# Shaping a nanobody against a RelE/StbE family toxin

The target, an addiction module RelE/StbE family toxin from an unclassified Sphingomonas: MARVIWCNAALEDLDRIFPFIATHGNQAARLVAERLIAFGKSLRAFPRRGGPTCAGCREMTTVPPYILRYEIEEETVFIRSIRHGARRPDQNP

The starting nanobody: QVQLVESGGGLVQAEGSLRLSCLVSGDVFFTLSMGWYRQAPGKQREFVARIRVVGTIDYADSVRGRFTISKDNSKKTLYLQMGSLQPEDTAVYYCRLRDYRDYWGQGTQVTVSS

Predicted structure:
Amino acid sequence: MARVIWCNAALEDLDRIFPFIATHGNQAARLVAERLIAFGKSLRAFPRRGGPTCAGCREMTTVPPYILRYEIEEETVFIRSIRHGARRPDQNP
Amino acid sequence: QVQLVESGGGLVQAEGSLRLSCLVSGDVFFTLSMGWYRQAPGKQREFVARIRVVGTIDYADSVRGRFTISKDNSKKTLYLQMGSLQPEDTAVYYCRLRDYRDYWGQGTQVTVSS
């Protein structure tokens, strides 16, 4: 199983995202946060479930509109950032 | 409604130890983080320690190695074990919980005499 590490940037993204959504609905904010955390945990068992997007980078979009970006180095997954997908290109970058 | 009640503050001699507690009451939908901040007279409130929802623990450099943050979910209580206390640690210590809103306790005074 892979080791999963949340990088500081990803933690800061989560800290920003949750309160922002919660101003518009507690339940929605909770569901988004729980899904993002659950996805991160799943990378222990399924580190390649996200699709490749750049050299060594992977992304998972199962939590619309948010996108979790991560990398795999040896047997460690580094969760690098979480962004809002509204600014994501519709095609591969 | 969510309330945070700090306890365990007091007067202690330098190099002594204290354990602060923060009891969480009320219905919390989701805890993004819980932590401790402090404010000395005439200074800005400063970060001390935090436990994030993913399990990561952060410490301010000034307390790293001397303070330990922990929580007991069954008691709904956050702890701060403070060791090797110095007069510079004198402050009001506040518990903070982040959910969909930001919750603060009333604070507990810690005074370290030389």
């Amino acid at each position: 199983m892979a080791r999963v590490i949340w990088c500081n940037a990803a933690l800061e993204d989560l800290d920003r995202i949750f309160p922002f959504i919660a101003t518009h609905g507690n339940q929605a904010a909770r569901l988004v946060a729980e899904r993002l955390i659950a996805f991160g945990k799943s990378l222990r068992a399924f580190p390649r479930r996200g699709g490749p997007t750049c050299a060594g980078c992977r992304e998972m979009t199962t939590v619309p509109p948010y996108i979790l970006r991560y990398e795999i180095e040896e047997e460690t997954v580094f969760i690098r950032s979480i962004r809002h997908g509204a600014r994501r290109p519709d095609q591969n970058p | 409604q969510v309330q945070l009640v700090e306890s365990g503050g007091g007067l202690v001699q330098a190099e002594g130890s204290l354990r602060l507690s923060c009891l969480v009451s009320g219905d919390v939908f989701f805890t993004l983080s819980m932590g401790w901040y402090r404010q000395a007279p005439g200074k800005q409130r400063e970060f001390v320690a935090r436990i994030r929802v993913v399990g990561t623990i952060d410490y301010a450099d000034s307390v790293r190695g001397r303070f330990t943050i922990s929580k007991d979910n069954s008691k709904k209580t956050l702890y701060l074990q403070m060791g090797s206390l110095q007069p510079e640690d004198t402050a009001v210590y506040y518990c903070r919980l982040r959910d969909y809103r930001d919750y603060w306790g009333q604070g507990t005074q810690v005074t370290v005499s030389s």

The site was largely helical. With each chain numbered sequentially, the binder's CDR1 loop lay against target Phe18, Pro19, Asn26, Arg30 and Ala33. CDR2 met target Trp6, Leu11, Asp15 and Ile37, while CDR3 reached Asp15 and Ala22. All structures and binding outcomes came from computed models of the complex, not from measurements.

## Around the three loops

The first design carried p.Thr56Leu, at a CDR2 threonine that grazed target Leu11. In simulations of the complex, it was predicted to bind less favorably than the starting nanobody, which remained the incumbent, or best design so far. No reliable pose emerged, so the contacts offered no explanation.

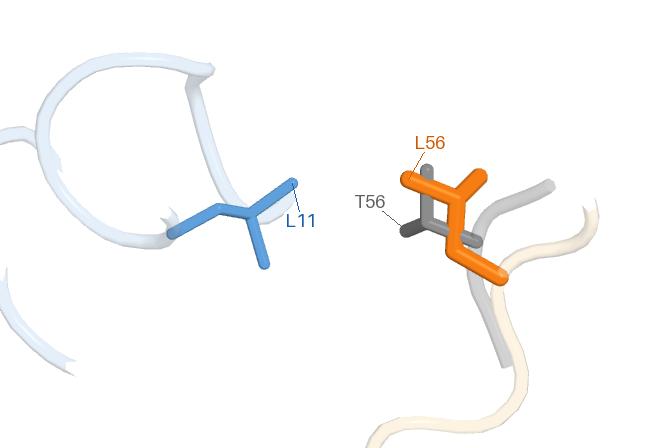
Mutation p.Thr56Leu beside target Leu11, with the old side chain gray, the new one orange and target residues blue. Here and below, any dashes link polar atoms that lie close in one sampled model; the text goes by what most predictions agree on, which may be fewer bonds.

In CDR3, p.Tyr100Asn replaced a tyrosine resting on target Ala22. Versus the incumbent, this design was predicted to be the weaker binder. Its placement was uncertain, but asparagine may have been too short to reach the helix.

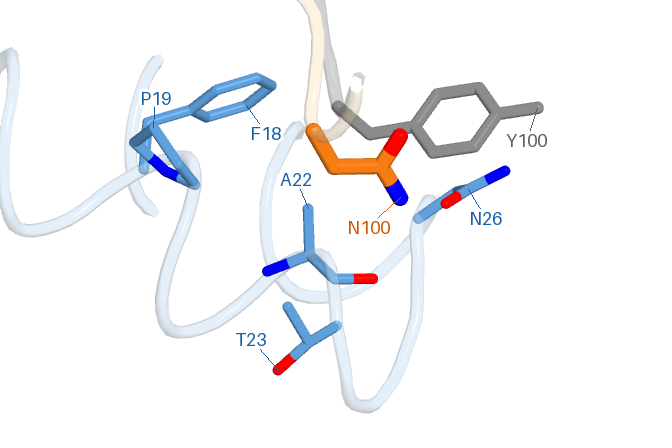
Mutation p.Tyr100Asn, laid onto the incumbent's pose, with target Phe18, Pro19, Ala22, Thr23 and Asn26.

In CDR1, p.Phe29Met changed a residue that touched target Asn26 and made a backbone hydrogen bond to Arg30. It had no appreciable effect on predicted binding, and the phenylalanine stayed. Methionine lost the Asn26 contact but kept the backbone bond, which perhaps mattered more.

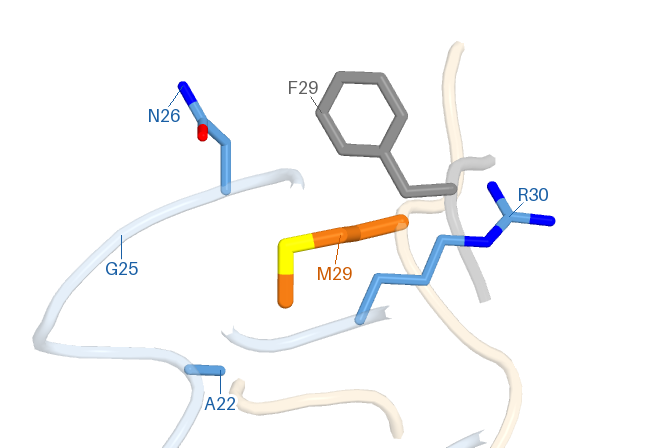
Mutation p.Phe29Met with target Ala22, Gly25, Asn26 and Arg30.

Mutation p.Arg52Lys altered a CDR2 arginine that lay against target Leu11 and formed a salt bridge with Asp15. For modelled binding, it was harmful. The pose was unresolved, but positive charge alone seemed insufficient; lysine lacks arginine's broad, flat end.

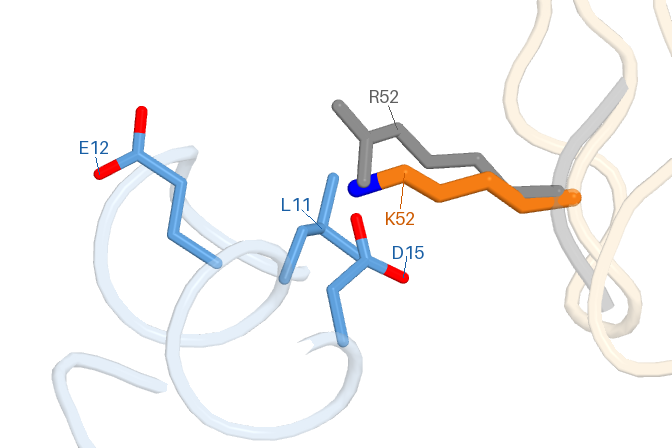
Mutation p.Arg52Lys, laid onto the incumbent's pose, with target Leu11, Glu12 and Asp15.

Mutation p.Tyr100Lys again replaced the tyrosine on target Ala22. The computed verdict was an improvement, and this design became the incumbent. Lysine kept the Ala22 contact, although binder Phe30 lost touch with target Arg30. Unlike asparagine, lysine probably had enough length to lie along the helix, though the contacts did not explain its edge over tyrosine.

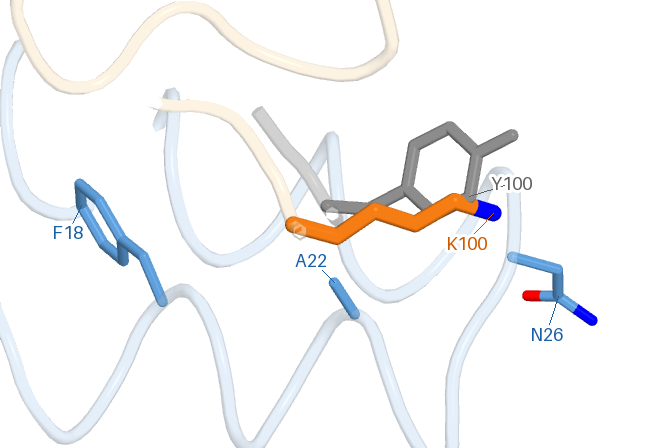
Mutation p.Tyr100Lys with target Phe18, Ala22 and Asn26.

Mutation p.Phe29Leu changed a residue that now touched target Ala22, Asn26, Ala29 and Arg30, still with its backbone bond. With it, the binder was predicted to grip far worse, and could not be placed reliably. Branched leucine may have fitted poorly where a flat ring or flexible methionine could lie, although methionine was tried in an earlier incumbent.

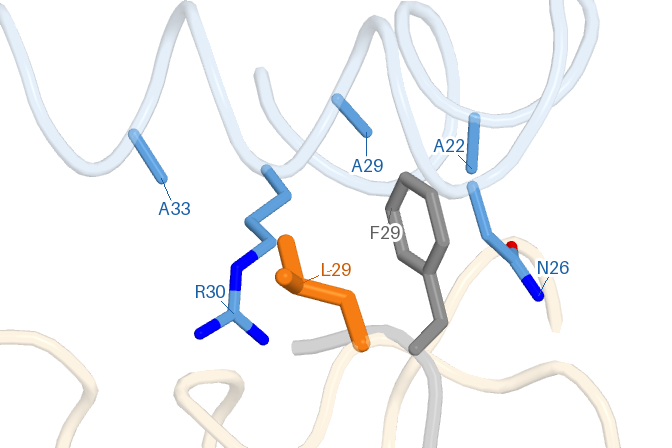
Mutation p.Phe29Leu with target Ala22, Asn26, Ala29, Arg30 and Ala33.

## The target surface from Trp6 to Asp15

Mutation p.Arg52Trp put an aromatic side chain in place of the arginine spanning target Leu11 and Asp15. In simulations, this design was predicted to bind more favorably than the incumbent, and so succeeded it. Tryptophan gave up the salt bridge but covered both residues, suggesting that a broad face mattered more than charge. Binder Leu32 and Thr56 also gained contacts with target Leu14 and Leu11, respectively, and binder Arg98 hydrogen-bonded to the Asp15 backbone.

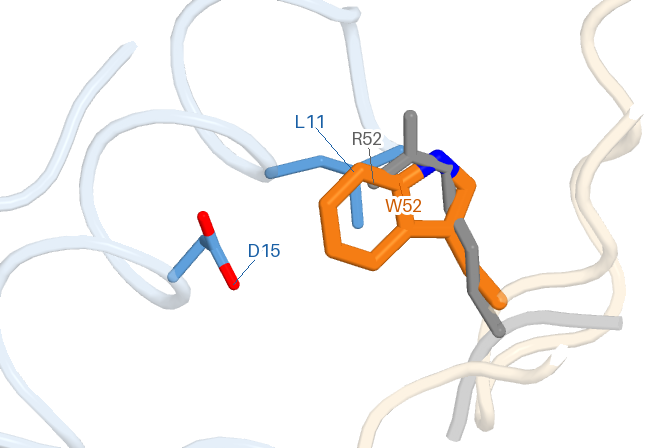
Mutation p.Arg52Trp with target Leu11 and Asp15.

Mutation p.Arg98Leu replaced that CDR3 arginine, which also leaned on target Asp15 and formed a salt bridge with it. Versus the incumbent, this was the weaker binder in the prediction. Leucine only brushed Asp15, and the pose shifted, costing binder Phe29 and Phe30 some packing. The acidic side chain probably needed its positive partner.

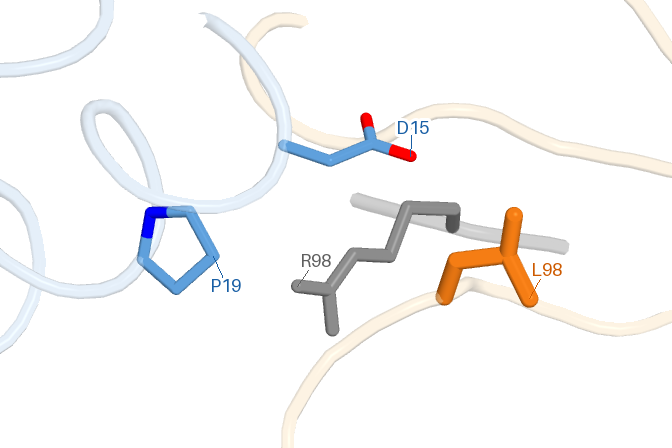
Mutation p.Arg98Leu with target Asp15 and Pro19.

The next design combined p.Val54Thr and p.Asp58Asn in CDR2. The valine had touched target Trp6 and Ile37, while the aspartate scarcely reached Asn8. Together they improved predicted binding, and both were kept. Binder Thr54 met target Trp6 and Leu11, and binder Asn58 hydrogen-bonded to Asn8. Binder Lys100 gained target Phe18, while binder Phe30 lost Ile37. The new hydrogen bond may have helped, but neither mutation could be credited alone.

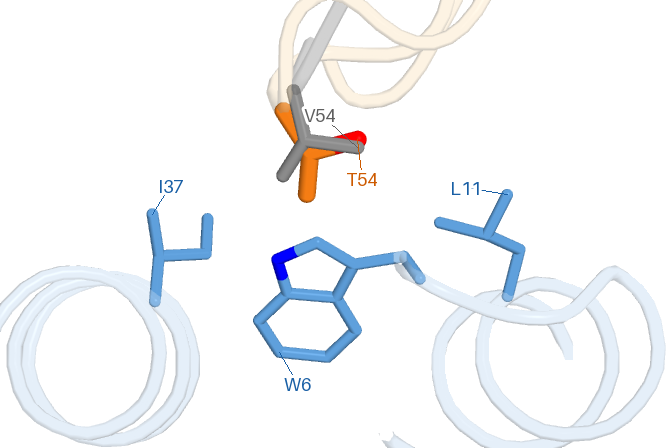
Mutation p.Val54Thr with target Trp6, Leu11 and Ile37.

Two reversions, p.Trp52Arg and p.Thr54Val, removed the ring on target Leu11 and Asp15 and the threonine on Trp6 and Leu11. For computed binding, the pair was very harmful. No dependable pose was found, and this design could not separate the two effects.

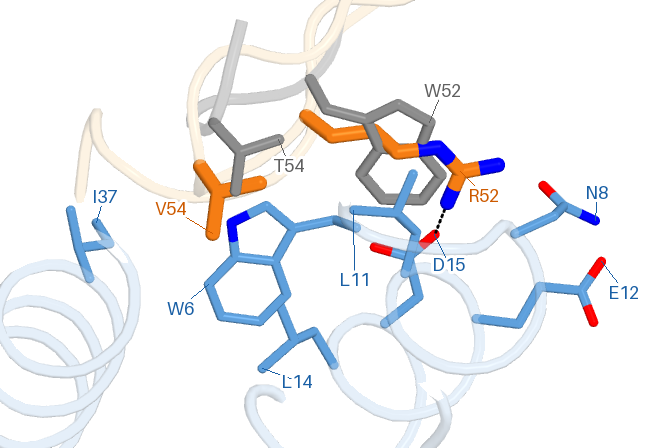
Mutations p.Trp52Arg and p.Thr54Val with target Trp6, Asn8, Leu11, Glu12, Leu14, Asp15 and Ile37.

Mutation p.Trp52Arg alone then took the ring off target Leu11 and Asp15. The prediction amounted to a large setback, again without a trustworthy pose. Losing the tryptophan was therefore enough for a large drop, plausibly because its packing steadied the interface.

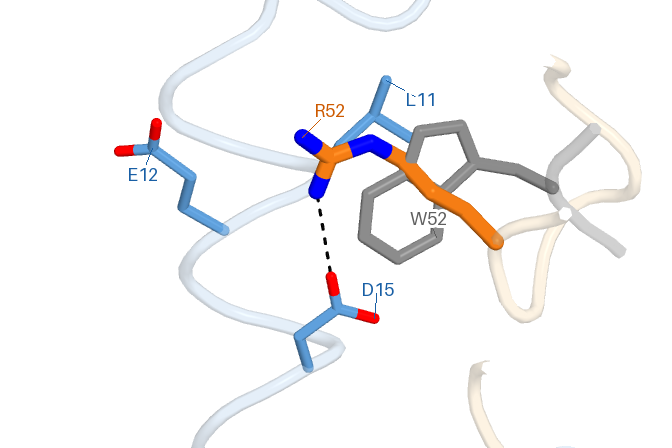
Mutation p.Trp52Arg with target Leu11, Glu12 and Asp15.

## CDR1 along the helices

Mutation p.Leu32His changed a leucine nestled against target Leu14, Asp15 and Phe18. With it, the binder was modelled as gripping better and became the incumbent. Histidine settled on target Pro19 as the pose shifted. Binder Asp27 gained a salt bridge to target Arg30, and binder Thr31 met target Ala29 and Arg30. Meanwhile, binder Phe29 lost its packing against target Asn26 and Arg30, and binder Phe30 left Phe18. The benefit may have come from this wider rearrangement.

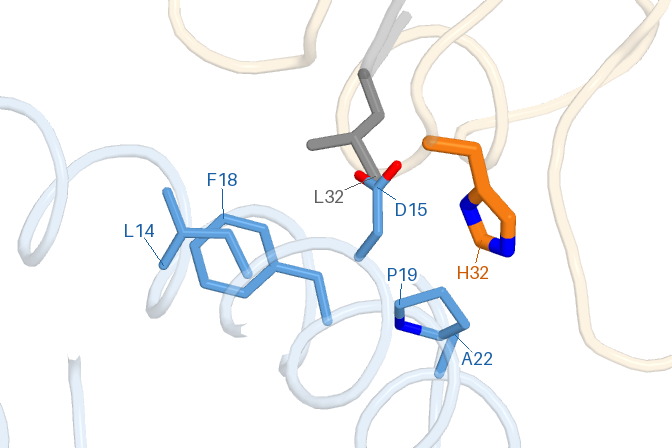
Mutation p.Leu32His with target Leu14, Asp15, Phe18, Pro19 and Ala22.

Mutation p.Ser33Arg replaced a serine that now hydrogen-bonded to target Asp15. In simulations, this design was predicted to bind far less favorably than the incumbent. Arginine made its own salt bridge to Asp15, but the bridges from binder Asp27 to target Arg30 and from binder Arg98 to target Glu12 disappeared. Its bulk probably disturbed the surrounding charge pairs.

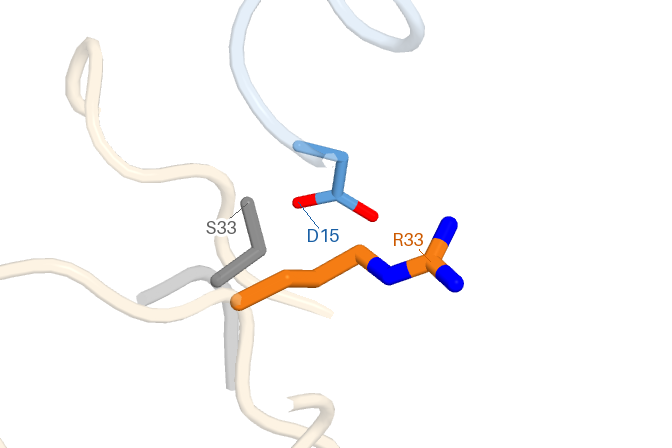
Mutation p.Ser33Arg with target Asp15.

Mutation p.Asp27Tyr removed the aspartate that touched target Asn26 and paired with Arg30. Versus the incumbent, it was expected to give a much weaker binder. Tyrosine lay against Asn26 and made a backbone hydrogen bond to it, which apparently could not make up for the missing salt bridge.

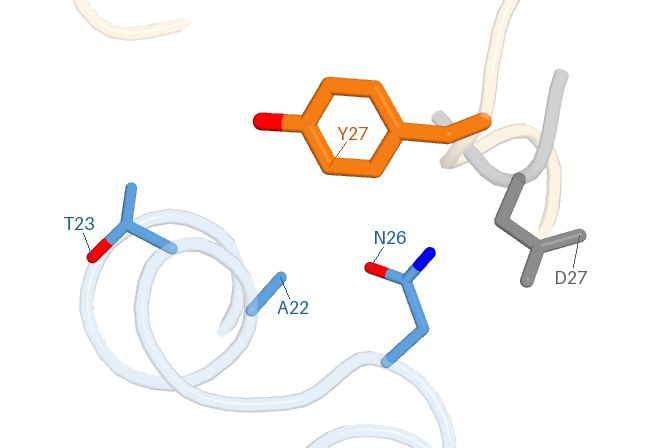
Mutation p.Asp27Tyr, with the old binder laid onto the new pose, beside target Ala22, Thr23 and Asn26.

## The acidic patch and its flanks

Mutation p.Trp52Tyr exchanged the ring now covering target Leu11, Glu12 and Asp15 for a smaller one. It left predicted binding about the same, so tryptophan stayed. Tyrosine kept only Leu11, while binder Arg98 gained packing against Asp15. An aromatic face on Leu11 seemed to be the essential feature.

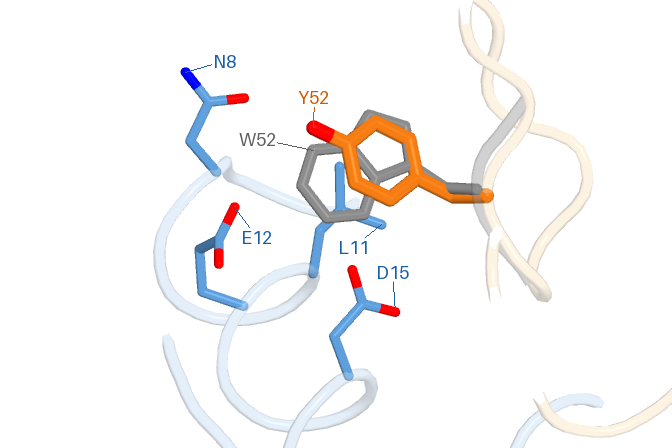
Mutation p.Trp52Tyr with target Asn8, Leu11, Glu12 and Asp15.

Mutations p.Trp52Arg and p.Arg98Leu together replaced that same ring and the arginine bridging target Glu12 and Asp15. For modelled binding, they were very harmful. Binder Arg52 touched target Leu11 and paired with Asp15, binder Leu98 merely skimmed Asp15 and Pro19, and binder Thr54 lost target Ile37. A salt bridge from position 52 apparently could not replace both the ring and the CDR3 charge.

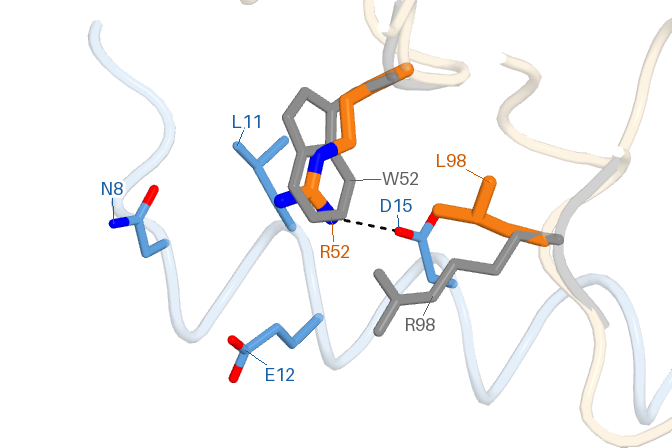
Mutations p.Trp52Arg and p.Arg98Leu with target Asn8, Leu11, Glu12 and Asp15.

Mutation p.Ser33Gly removed the side chain of the serine bonded to target Asp15. The computed result was a setback. Glycine hardly reached Asp15; taken with the arginine result, this suggested that the position needed a small hydrogen-bond donor.

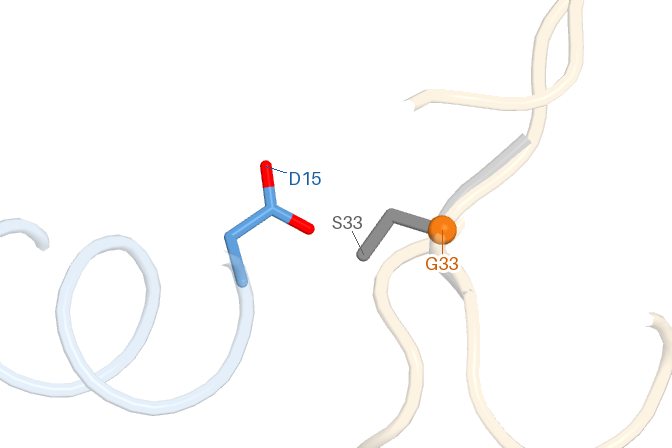
Mutation p.Ser33Gly with target Asp15.

Mutations p.Thr31Pro and p.Thr54Val replaced one threonine on target Ala29 and Arg30 and another on Trp6, Leu11 and Ile37. With both, the binder was predicted to grip far worse. Proline made no lasting contact, and valine kept only Trp6. The pose shifted, breaking the links from binder Asp27 to target Arg30 and from binder Ser33 to target Asp15. Proline may have distorted CDR1, but neither mutation was isolated.

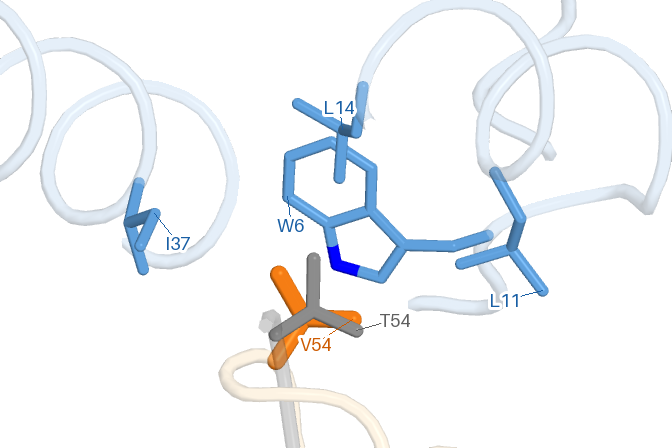
Mutation p.Thr54Val with target Trp6, Leu11, Leu14 and Ile37.

## The whole interface

The best design overall: QVQLVESGGGLVQAEGSLRLSCLVSGDVFFTHSMGWYRQAPGKQREFVARIWVTGTINYADSVRGRFTISKDNSKKTLYLQMGSLQPEDTAVYYCRLRDKRDYWGQGTQVTVSS

It carried p.Leu32His, p.Arg52Trp, p.Val54Thr, p.Asp58Asn and p.Tyr100Lys. Its interface was modelled with confidence, and its predicted binding was far better than that of the starting nanobody.

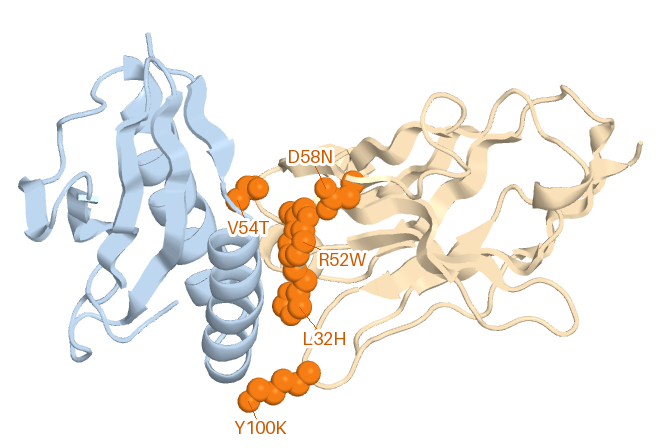
The final complex, with the target pale blue, the binder pale orange and side chains that differ from the start as orange spheres.

For this target, the predictions favored an aromatic side chain, tryptophan or tyrosine, at binder position 52 over target Leu11. They also favored well-placed polar partners: binder Arg98 for target Glu12 and Asp15, the small binder Ser33 for Asp15, and binder Asp27 for target Arg30. Elsewhere on the binder, they preferred histidine at 32, lysine at 100, and Thr54 with Asn58 as a pair. Binder Val53, never varied, covered the hydrophobic target residues Leu14, Phe18 and Ile37.

The predictions argued against a basic residue at binder position 52, losing the charge at 27 or 98, arginine or glycine at 33, leucine at 29 or 56, asparagine at 100, and Pro31 combined with Val54. A new salt bridge was not enough when it came at the cost of the aromatic packing or the charge pairs already in place.